Client: My target is a GrpB family protein from Neorhodopirellula lusitana: MQSPWTDEDSKDPSSAIRLMHHDARWKQEFEQTRSGILQCCEGRVVEVEHVGATAVGGLIARPVIDVVAVVADPCDLSEAVDLIIGLNFRTVDLSPWVGRLPPKTGPGATQCCVKPRHGSPTHLVYVVSQGAALLSQMVRLRDYLRAAPERAIELEEKKLEIWRGTDADPLAYYEAMANEFEELQRKLGQ

My starting design is a 64-residue minibinder: SVEDLIKAYEKQMKKMEEFKGDPQGLYSHFLKAMAVAEALDAELGTNLSKEVEKEYKKLYRISQ

Co-folded model of the target and the binder:
């Protein structure tokens, strides 16, 4: 199965996980994406949040802008996704890679899109309805790391250890990182 | 803890110096140093954030 974060040619060295120093343009890239999503969805999307490592100033990150887009009415989720696809996104199934995502339909559903439609992703959008646990979890983590910079730096050091220890292999890297985030979310939820 | 913040502050100030020839790396470590310094200033009533800003400006000008 092809990684949603790499080109179809998985034997290319460029398919390994790449980490970058924080880029001042990441905030601007998010704001442009937020504006586009709000515009194209014509009121269906009521909240767009910058999440993930690119949302925490100074942290090393994969150069992929993680976004949560929130629909007010769960019945609009599928149409919002269709409209977002029109912004050069494609849908993607992250379940094989992260394993903890909610179902694509029903209460609390999540659908995922990556941009560009073809090539290596630069943006990942989680489309959820209001009240989705995924939204609160990702925003809580972001806000915690922003408020506790010594913990953010500590997490970065763990990320680098994992990145080196997995030799930047996408599957091994994401599995180990998912375990770290699950543990941290569990602590924050208590 | 304040102790963890002090360790993080000292490390990031040292990292800024290490990256003085790399504007993106310098900026990244500046952001981390500033966040830690602001947290320490809030806890201790210090003015470490101004020291970080001064150091960044010095290192940035040298890197140009």
């Amino acid at each position: 199965m092809q990684s949603p974060w790499t080109d179809e040619d998985s034997k290319d060295p460029s398919s390994a996980i790449r980490l970058m120093h924080h880029d001042a343009r990441w905030k601007q890239e998010f704001e442009q994406t937020r504006s586009g999503i709000l515009q194209c969805c014509e009121g269906r999307v009521v909240e767009v949040e910058h999440v993930g490592a690119t949302a925490v100033g100074g942290l090393i990150a994969r150069p992929v802008i993680d976004v949560v887009a929130v629909v007010a009415d769960p019945c609009d989720l599928s149409e919002a996704v269709d409209l977002i696809i029109g912004l050069n996104f494609r849908t993607v199934d992250l379940s094989p890679w992260v394993g903890r995502l909610p179902p694509k339909t029903g209460p609390g559903a999540t659908q995922c899109c990556v941009k560009p439609r073809h090539g290596s992703p630069t943006h990942l959008v989680y489309v959820v309805s209001q009240g989705a646990a995924l939204l609160s979890q990702m925003v809580r983590l972001r806000d915690y790391l922003r408020a506790a910079p010594e913990r953010a730096i500590e997490l970065e050091e763990k990320k680098l250890e994992i990145w080196r220890g997995t030799d930047a292999d996408p599957l091994a890297y994401y599995e180990a990182m998912a375990n770290e985030f699950e543990e941290l979310q569990r602590k924050l939820g208590q | 803890s304040v102790e963890d913040l002090i360790k993080a502050y000292e490390k990031q100030m040292k990292k800024m110096e290490e990256f003085k020839g790399d504007p993106q790396g310098l900026y990244s470590h500046f952001l981390k140093a500033m966040a830690v310094a602001e947290a320490l200033d809030a806890e201790l009533g210090t003015n470490l954030s101004k020291e970080v800003e001064k150091e960044y400006k010095k290192l940035y000008r040298i890197s140009q």

Where does it sit?

Consultant: Across two target loops, around H21 and G58, and a neighbouring helical stretch from A147 to E157. The binder's first helix lies against target E150 and I153, with salt bridges from binder D4 and K11 to target R151 and E157. Its second helix covers both loops and target P149. All structures and outcomes here are computed, with nothing measured in an assay.

Client: True or false: the binder substitutions G25L/L31S/A35I change predicted binding very little.

Consultant: False; predicted binding deteriorates sharply, and the variant has no reliable placement on the target. Binder L31 originally rests against target H22, G57 and G58, and serine would cover less of that surface. The other substitutions add bulk near target H21 and P149. Any could contribute. The starting design remains the parent sequence, the best so far, on which the next variant is built.

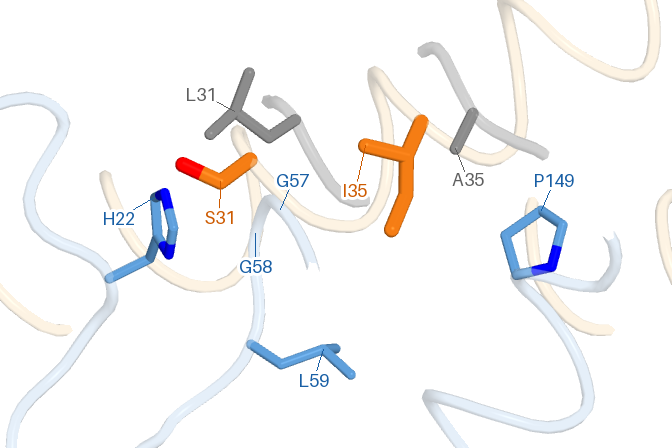
Binder L31S/A35I near target H22, G57, G58 and P149, with old side chains gray, new ones orange and target residues blue. Here and below, any dashes link polar atoms that lie close in one sampled model; the discussion ignores those that don't recur across predictions.

Client: True or false: Q12L would cost the binder some binding.

Consultant: True, some predicted binding is lost. Binder Q12 lies against target I153, whereas leucine only grazes it, and a new backbone hydrogen bond from binder S1 to target E150 evidently cannot compensate. A hydrophobic partner seems of little use if the shorter, branched side chain meets it poorly.

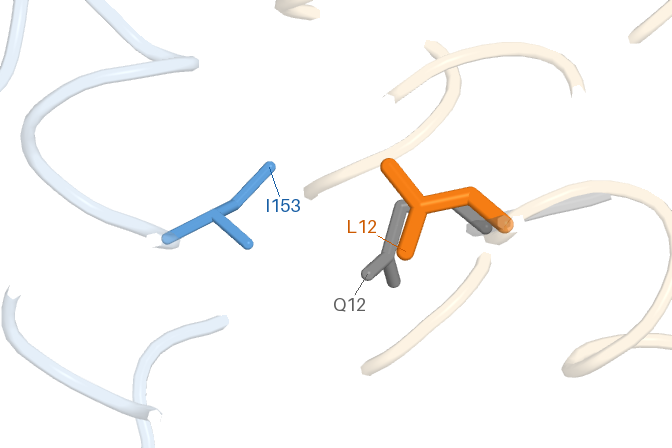
Binder Q12L beside target I153.

Client: Is complex formation favoured or disfavoured by F19Y?

Consultant: Neither; predicted formation is about the same. Both rings rest against target H21, and the added hydroxyl finds no new target partner. The parent sequence stays as it is.

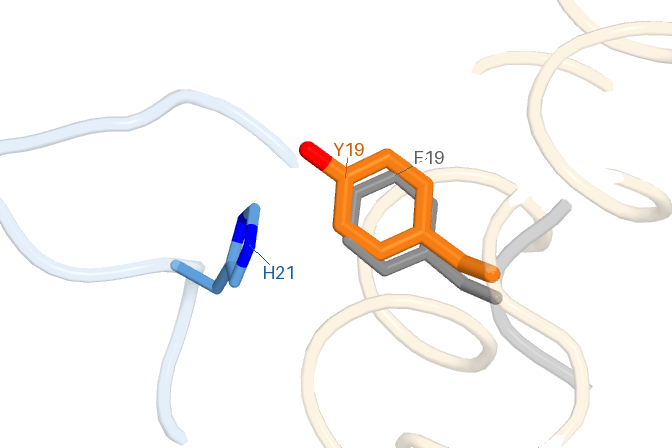
Binder F19Y beside target H21.

Client: True or false: L5E/Q24N/K32R makes little difference to binding.

Consultant: False; modelled binding is far worse, with no dependable complex. L5E puts a negative charge beside target E150. Q24N shortens a side chain that hydrogen-bonds to the backbone of target H21. K32R keeps the charge that pairs with target E156, but brings a broader tip to where lysine bonds to the target's G58 backbone. Each is a plausible cause, and this variant cannot separate them.

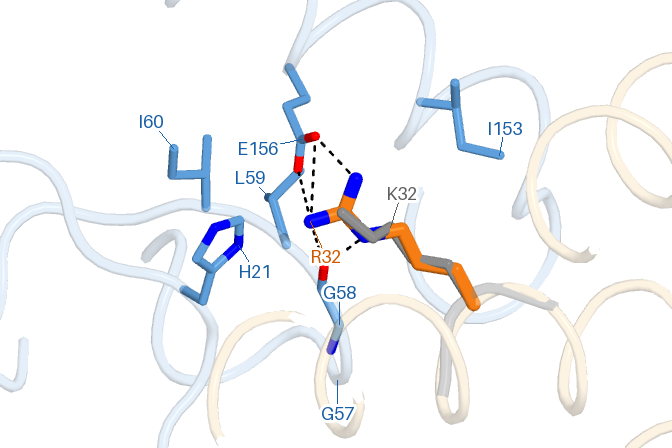
Binder K32R among target H21, G58, I153 and E156.

Client: True or false: G25L alone would sacrifice some binding.

Consultant: True, computed binding falls. Leucine reaches target H21, which glycine hardly meets, but binder F19 and S28 both lose their packing against that histidine. The new bulk appears to displace useful neighbours. The loss is smaller than with G25L/L31S/A35I, suggesting that the other two substitutions together add harm there.

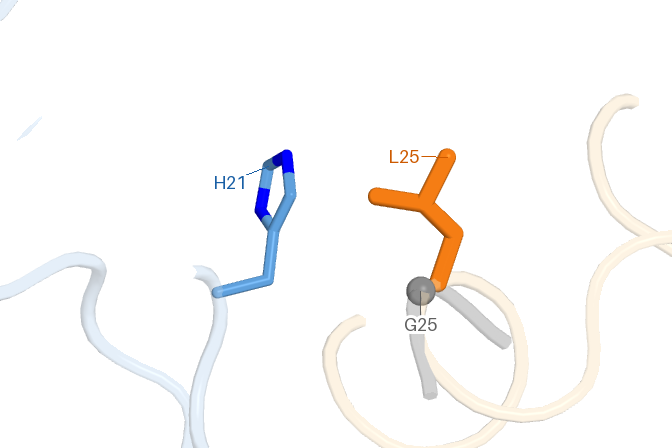
Binder G25L beside target H21.

Client: Does S1P/F19Y/A39K favour or disfavour the complex?

Consultant: It favours it in the prediction, and this variant becomes the parent sequence. Binder A39 only brushes target P149, while K39 lies against it, hydrogen-bonds to the backbone of target A147 and forms a salt bridge with target E150. Binder Y19 keeps the ring contact with target H21, and binder P1 hardly engages. Lysine is the likeliest contributor, since F19Y alone is neutral, but its effect is not separated from the proline's.

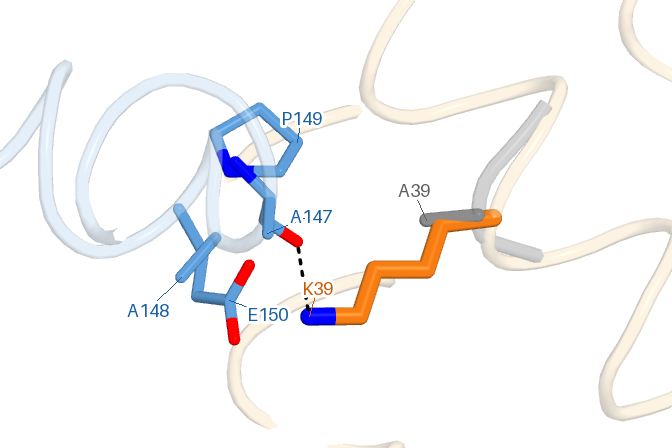
Binder A39K with target A147, A148, P149 and E150.

Client: True or false: against this new parent sequence, L31T changes binding very little.

Consultant: False; binding is predicted to weaken. Threonine still meets target G57 and G58 but loses leucine's contact with target H22. Leucine's extra length probably lets one side chain span both loops.

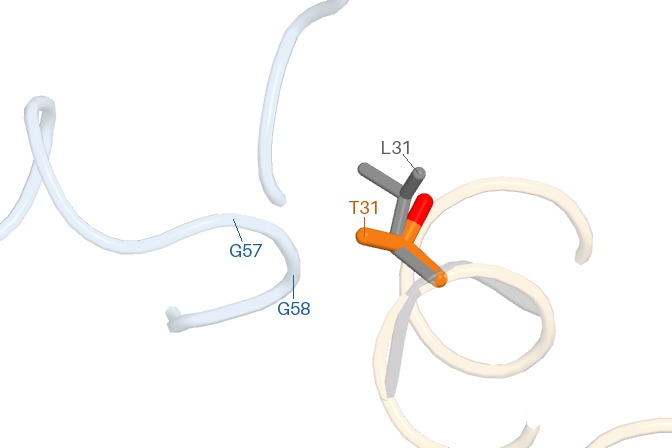
Binder L31T near target G57 and G58, with the old binder overlaid on the new pose.

Client: True or false: H29Y would cost some binding.

Consultant: False; it gains predicted binding and joins the parent sequence. Binder H29 scarcely reaches target H21, whereas the larger tyrosine ring settles against it. Binder Q24 also gains a hydrogen bond to the backbone of target H22. Fuller enclosure of that loop plausibly explains the gain.

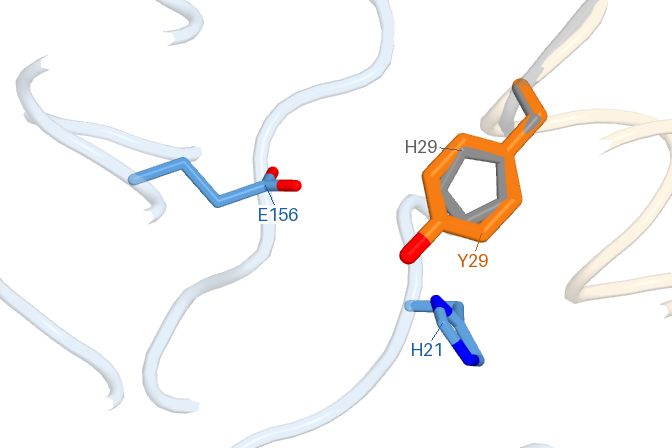
Binder H29Y with target H21 and E156.

Client: Is complex formation helped or hindered by K32G?

Consultant: Hindered, by the prediction. Binder K32 bonds to the backbone of target G58, lies along target G58, I153 and E156, and pairs its charge with that glutamate. Glycine keeps only a faint touch on target I153. Binder S28 and Y29 pick up hydrogen bonds while binder Q24 loses one, and the rearrangement apparently cannot replace the lysine.

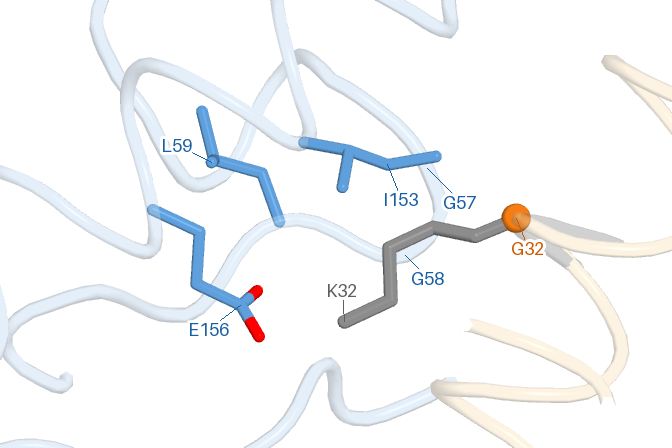
Binder K32G near target G57, G58, L59, I153 and E156.

Client: True or false: D4E/Y29H/I62V leaves binding much as it is.

Consultant: False; expected binding deteriorates. Binder E4 keeps the salt bridge to target R151, and binder position 62 has no lasting target contact either way. Y29H gives up the ring packing on target H21, reversing the earlier gain, so it is the main suspect. Binder A8 also loses contact with target E150, and the other substitutions may contribute.

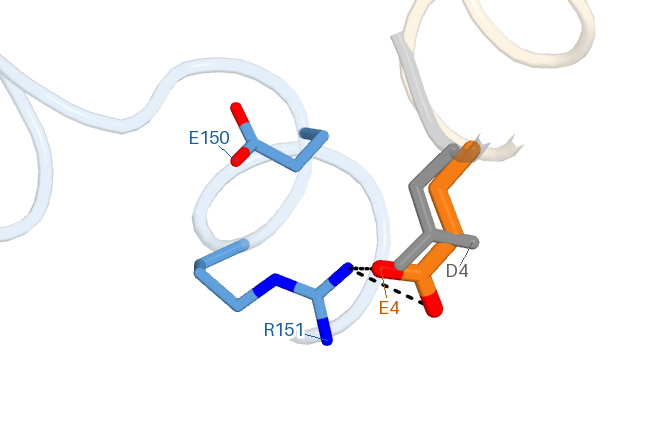
Binder D4E beside target E150 and R151.

Client: True or false: S28L would take away some binding.

Consultant: True, and the predicted loss is large. Binder S28 fits against target H21 and G58 and hydrogen-bonds to the backbone of target H22. Leucine keeps only the H21 contact. The binder shifts, and its Y19 and Q24 lose contacts with that histidine, which suggests the space is too tight for leucine.

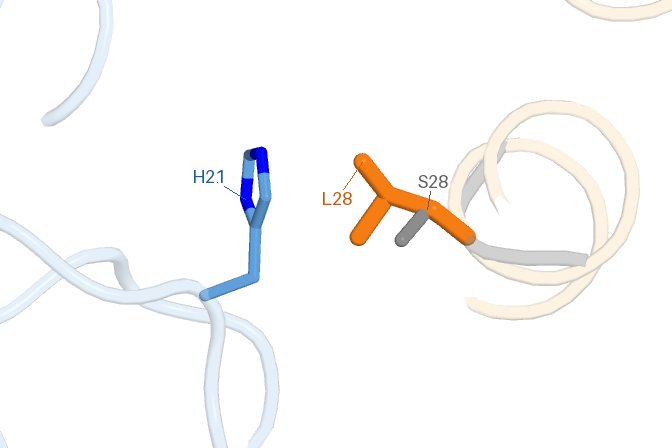
Binder S28L beside target H21, with the old binder overlaid on the new pose.

Client: Is association favoured or disfavoured by A8N/K11M/Q12N?

Consultant: Strongly disfavoured in the modelling, which finds no convincing bound arrangement. K11M removes the charge that pairs with target E157, A8N puts a larger polar group against target E150, and Q12N shortens the side chain resting on target I153. The first helix seems to matter, though no single substitution can be blamed.

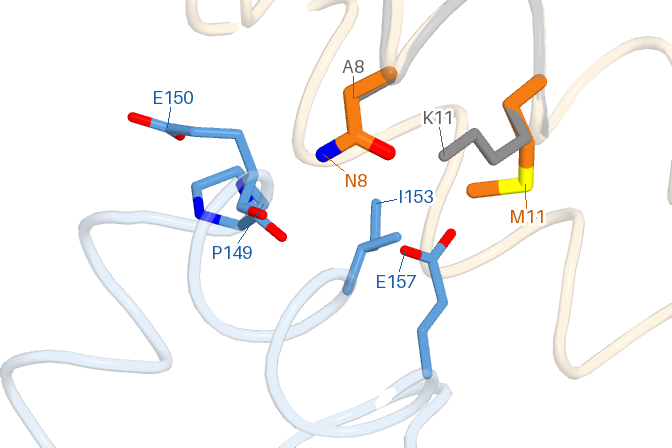
Binder A8N/K11M near target P149, E150, I153 and E157, with the variant overlaid on the earlier pose.

Client: True or false: Y19V/D22E/L31Q has little effect on binding.

Consultant: False; predicted binding declines. Valine loses the ring's contact with target H21, and binder position 22 goes from marginal contact to none that lasts. Binder Q31 gains a hydrogen bond to the backbone of target G58 but lets go of target H22. Binder S28 also loses its bond to that residue, and binder Y27 leaves target A24. Together, the substitutions appear to loosen the hold on the histidine loop.

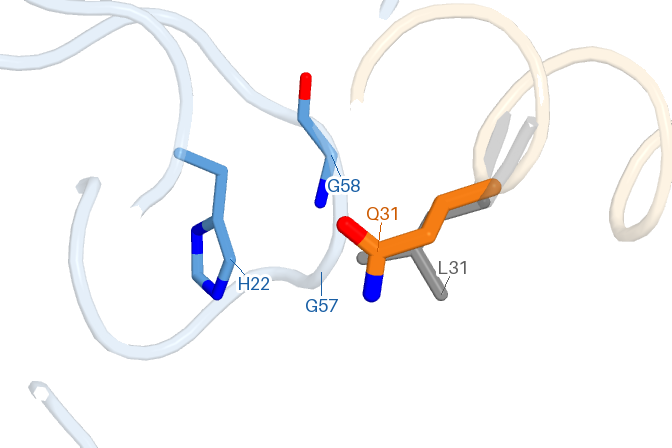
Binder L31Q with target H22, G57 and G58.

Client: True or false: D22L/S28L/V36L would cost the binder part of its binding.

Consultant: True; modelled binding drops steeply, and the binder's placement becomes uncertain. S28L removes the hydroxyl that bonds to the target's H22 backbone and is very damaging alone, so it may be explanation enough. The effects of more bulk against target P149 from V36L, and of the charge lost with D22L, remain unresolved.

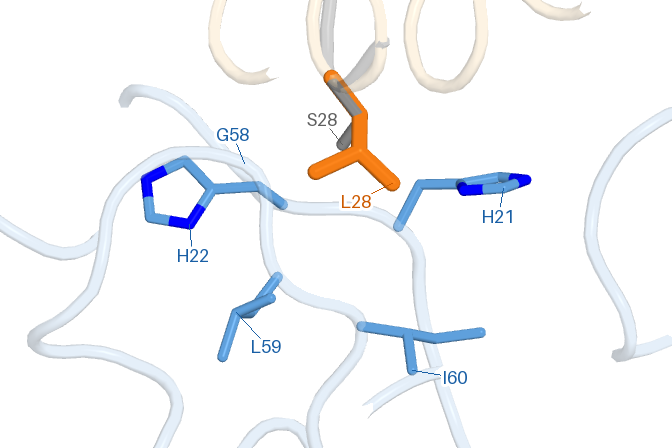
Binder S28L near target H21, H22 and G58, with the variant overlaid on the earlier pose.

Client: Does S28R favour or disfavour complex formation?

Consultant: It is predicted to disfavour it heavily. Like leucine, arginine touches target H21 but loses serine's contacts with target H22 and G58. Again the binder moves, at the expense of its Y19 and Q24 contacts. A hydrophobic residue and a charged one behave alike, which points to size as the shared problem.

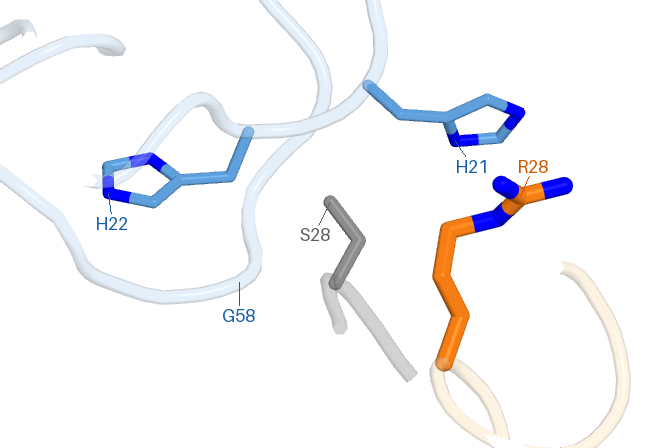
Binder S28R with target H21, H22 and G58.

Client: True or false: E18N/Q24Y/K32Y hardly alters binding.

Consultant: False; computed binding is much poorer, and no trustworthy pose emerges. Binder E18 has no regular target contact, but binder Q24 bonds to the backbone of target H21 and H22, and binder K32 links target G58 and E156. Rigid tyrosine rings probably cannot reproduce that geometry, and they offer no positive charge. The individual costs are unknown.

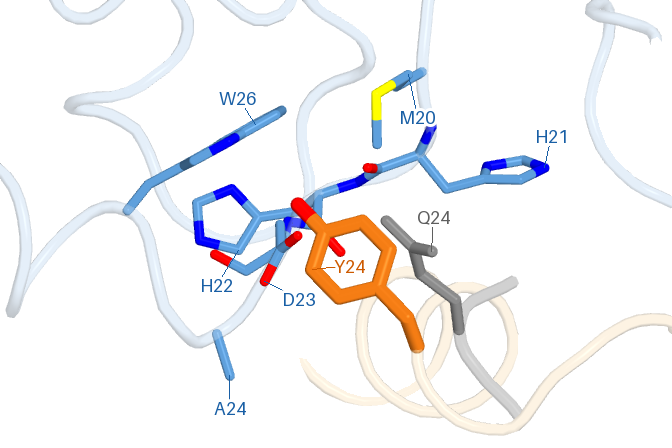
Binder Q24Y near target M20, H21, H22, D23 and A24, with the variant overlaid on the earlier pose.

Client: True or false: Y19L/Q24Y/S28Q would forfeit some binding.

Consultant: True, a great deal of predicted binding is lost. Binder Y24 and Q28 still touch target H21, but the backbone hydrogen bonds from both positions are gone. Binder L19 and Y29 no longer pack against that histidine, while binder Y27 and L31 lose target A24 and G57, respectively. Merely touching the loop seems insufficient, though the three effects are entangled.

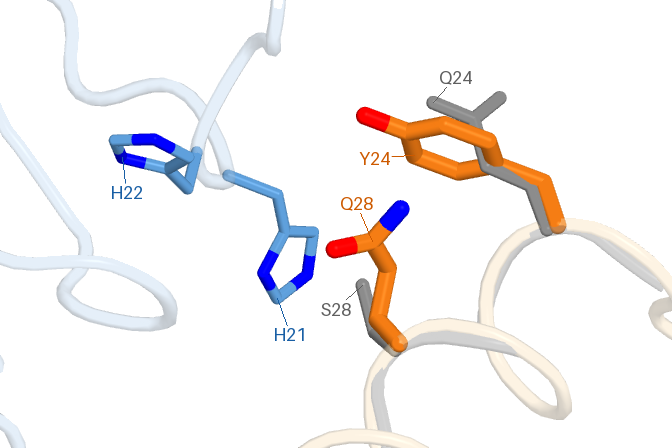
Binder Q24Y/S28Q beside target H21 and H22, with the old binder overlaid on the new pose.

Client: Which design comes out best overall?

Consultant: The one carrying S1P/F19Y/H29Y/A39K. It is predicted to bind better than the start, and its interface is modelled with confidence: PVEDLIKAYEKQMKKMEEYKGDPQGLYSYFLKAMAVAEKLDAELGTNLSKEVEKEYKKLYRISQ

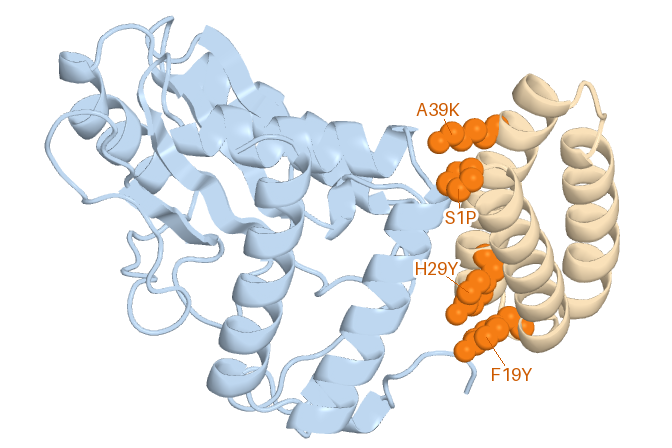
The whole final complex, with the target pale blue, the binder pale orange and the side chains that differ from the start as orange spheres.

Client: So what does this target want from a binder?

Consultant: The predictions favour a close fit around target H21, with hydrogen bonds to the nearby backbone. On the binder, that means a small serine at 28, glycine rather than leucine at 25, and tyrosine at 29. Glutamine at 24 and an aromatic ring at 19, either phenylalanine or tyrosine, also look useful, though they are only removed in combined variants.

Further along the binder, the predictions favour leucine at 31 to span both target loops and lysine at 32 to join target G58 to E156. Against the helical stretch, they prefer binder glutamine at 12 to leucine. Binder lysines at 11 and 39 complement target E157 and E150, again on evidence from combined variants.

Above all, they argue against bulk at binder position 28, and also against shortening 31 or stripping the side chain from 32. A new contact is worth judging by what it displaces: leucine at 25 and tyrosine at 29 both reach target H21, but only the tyrosine preserves its neighbours' contacts and improves predicted binding.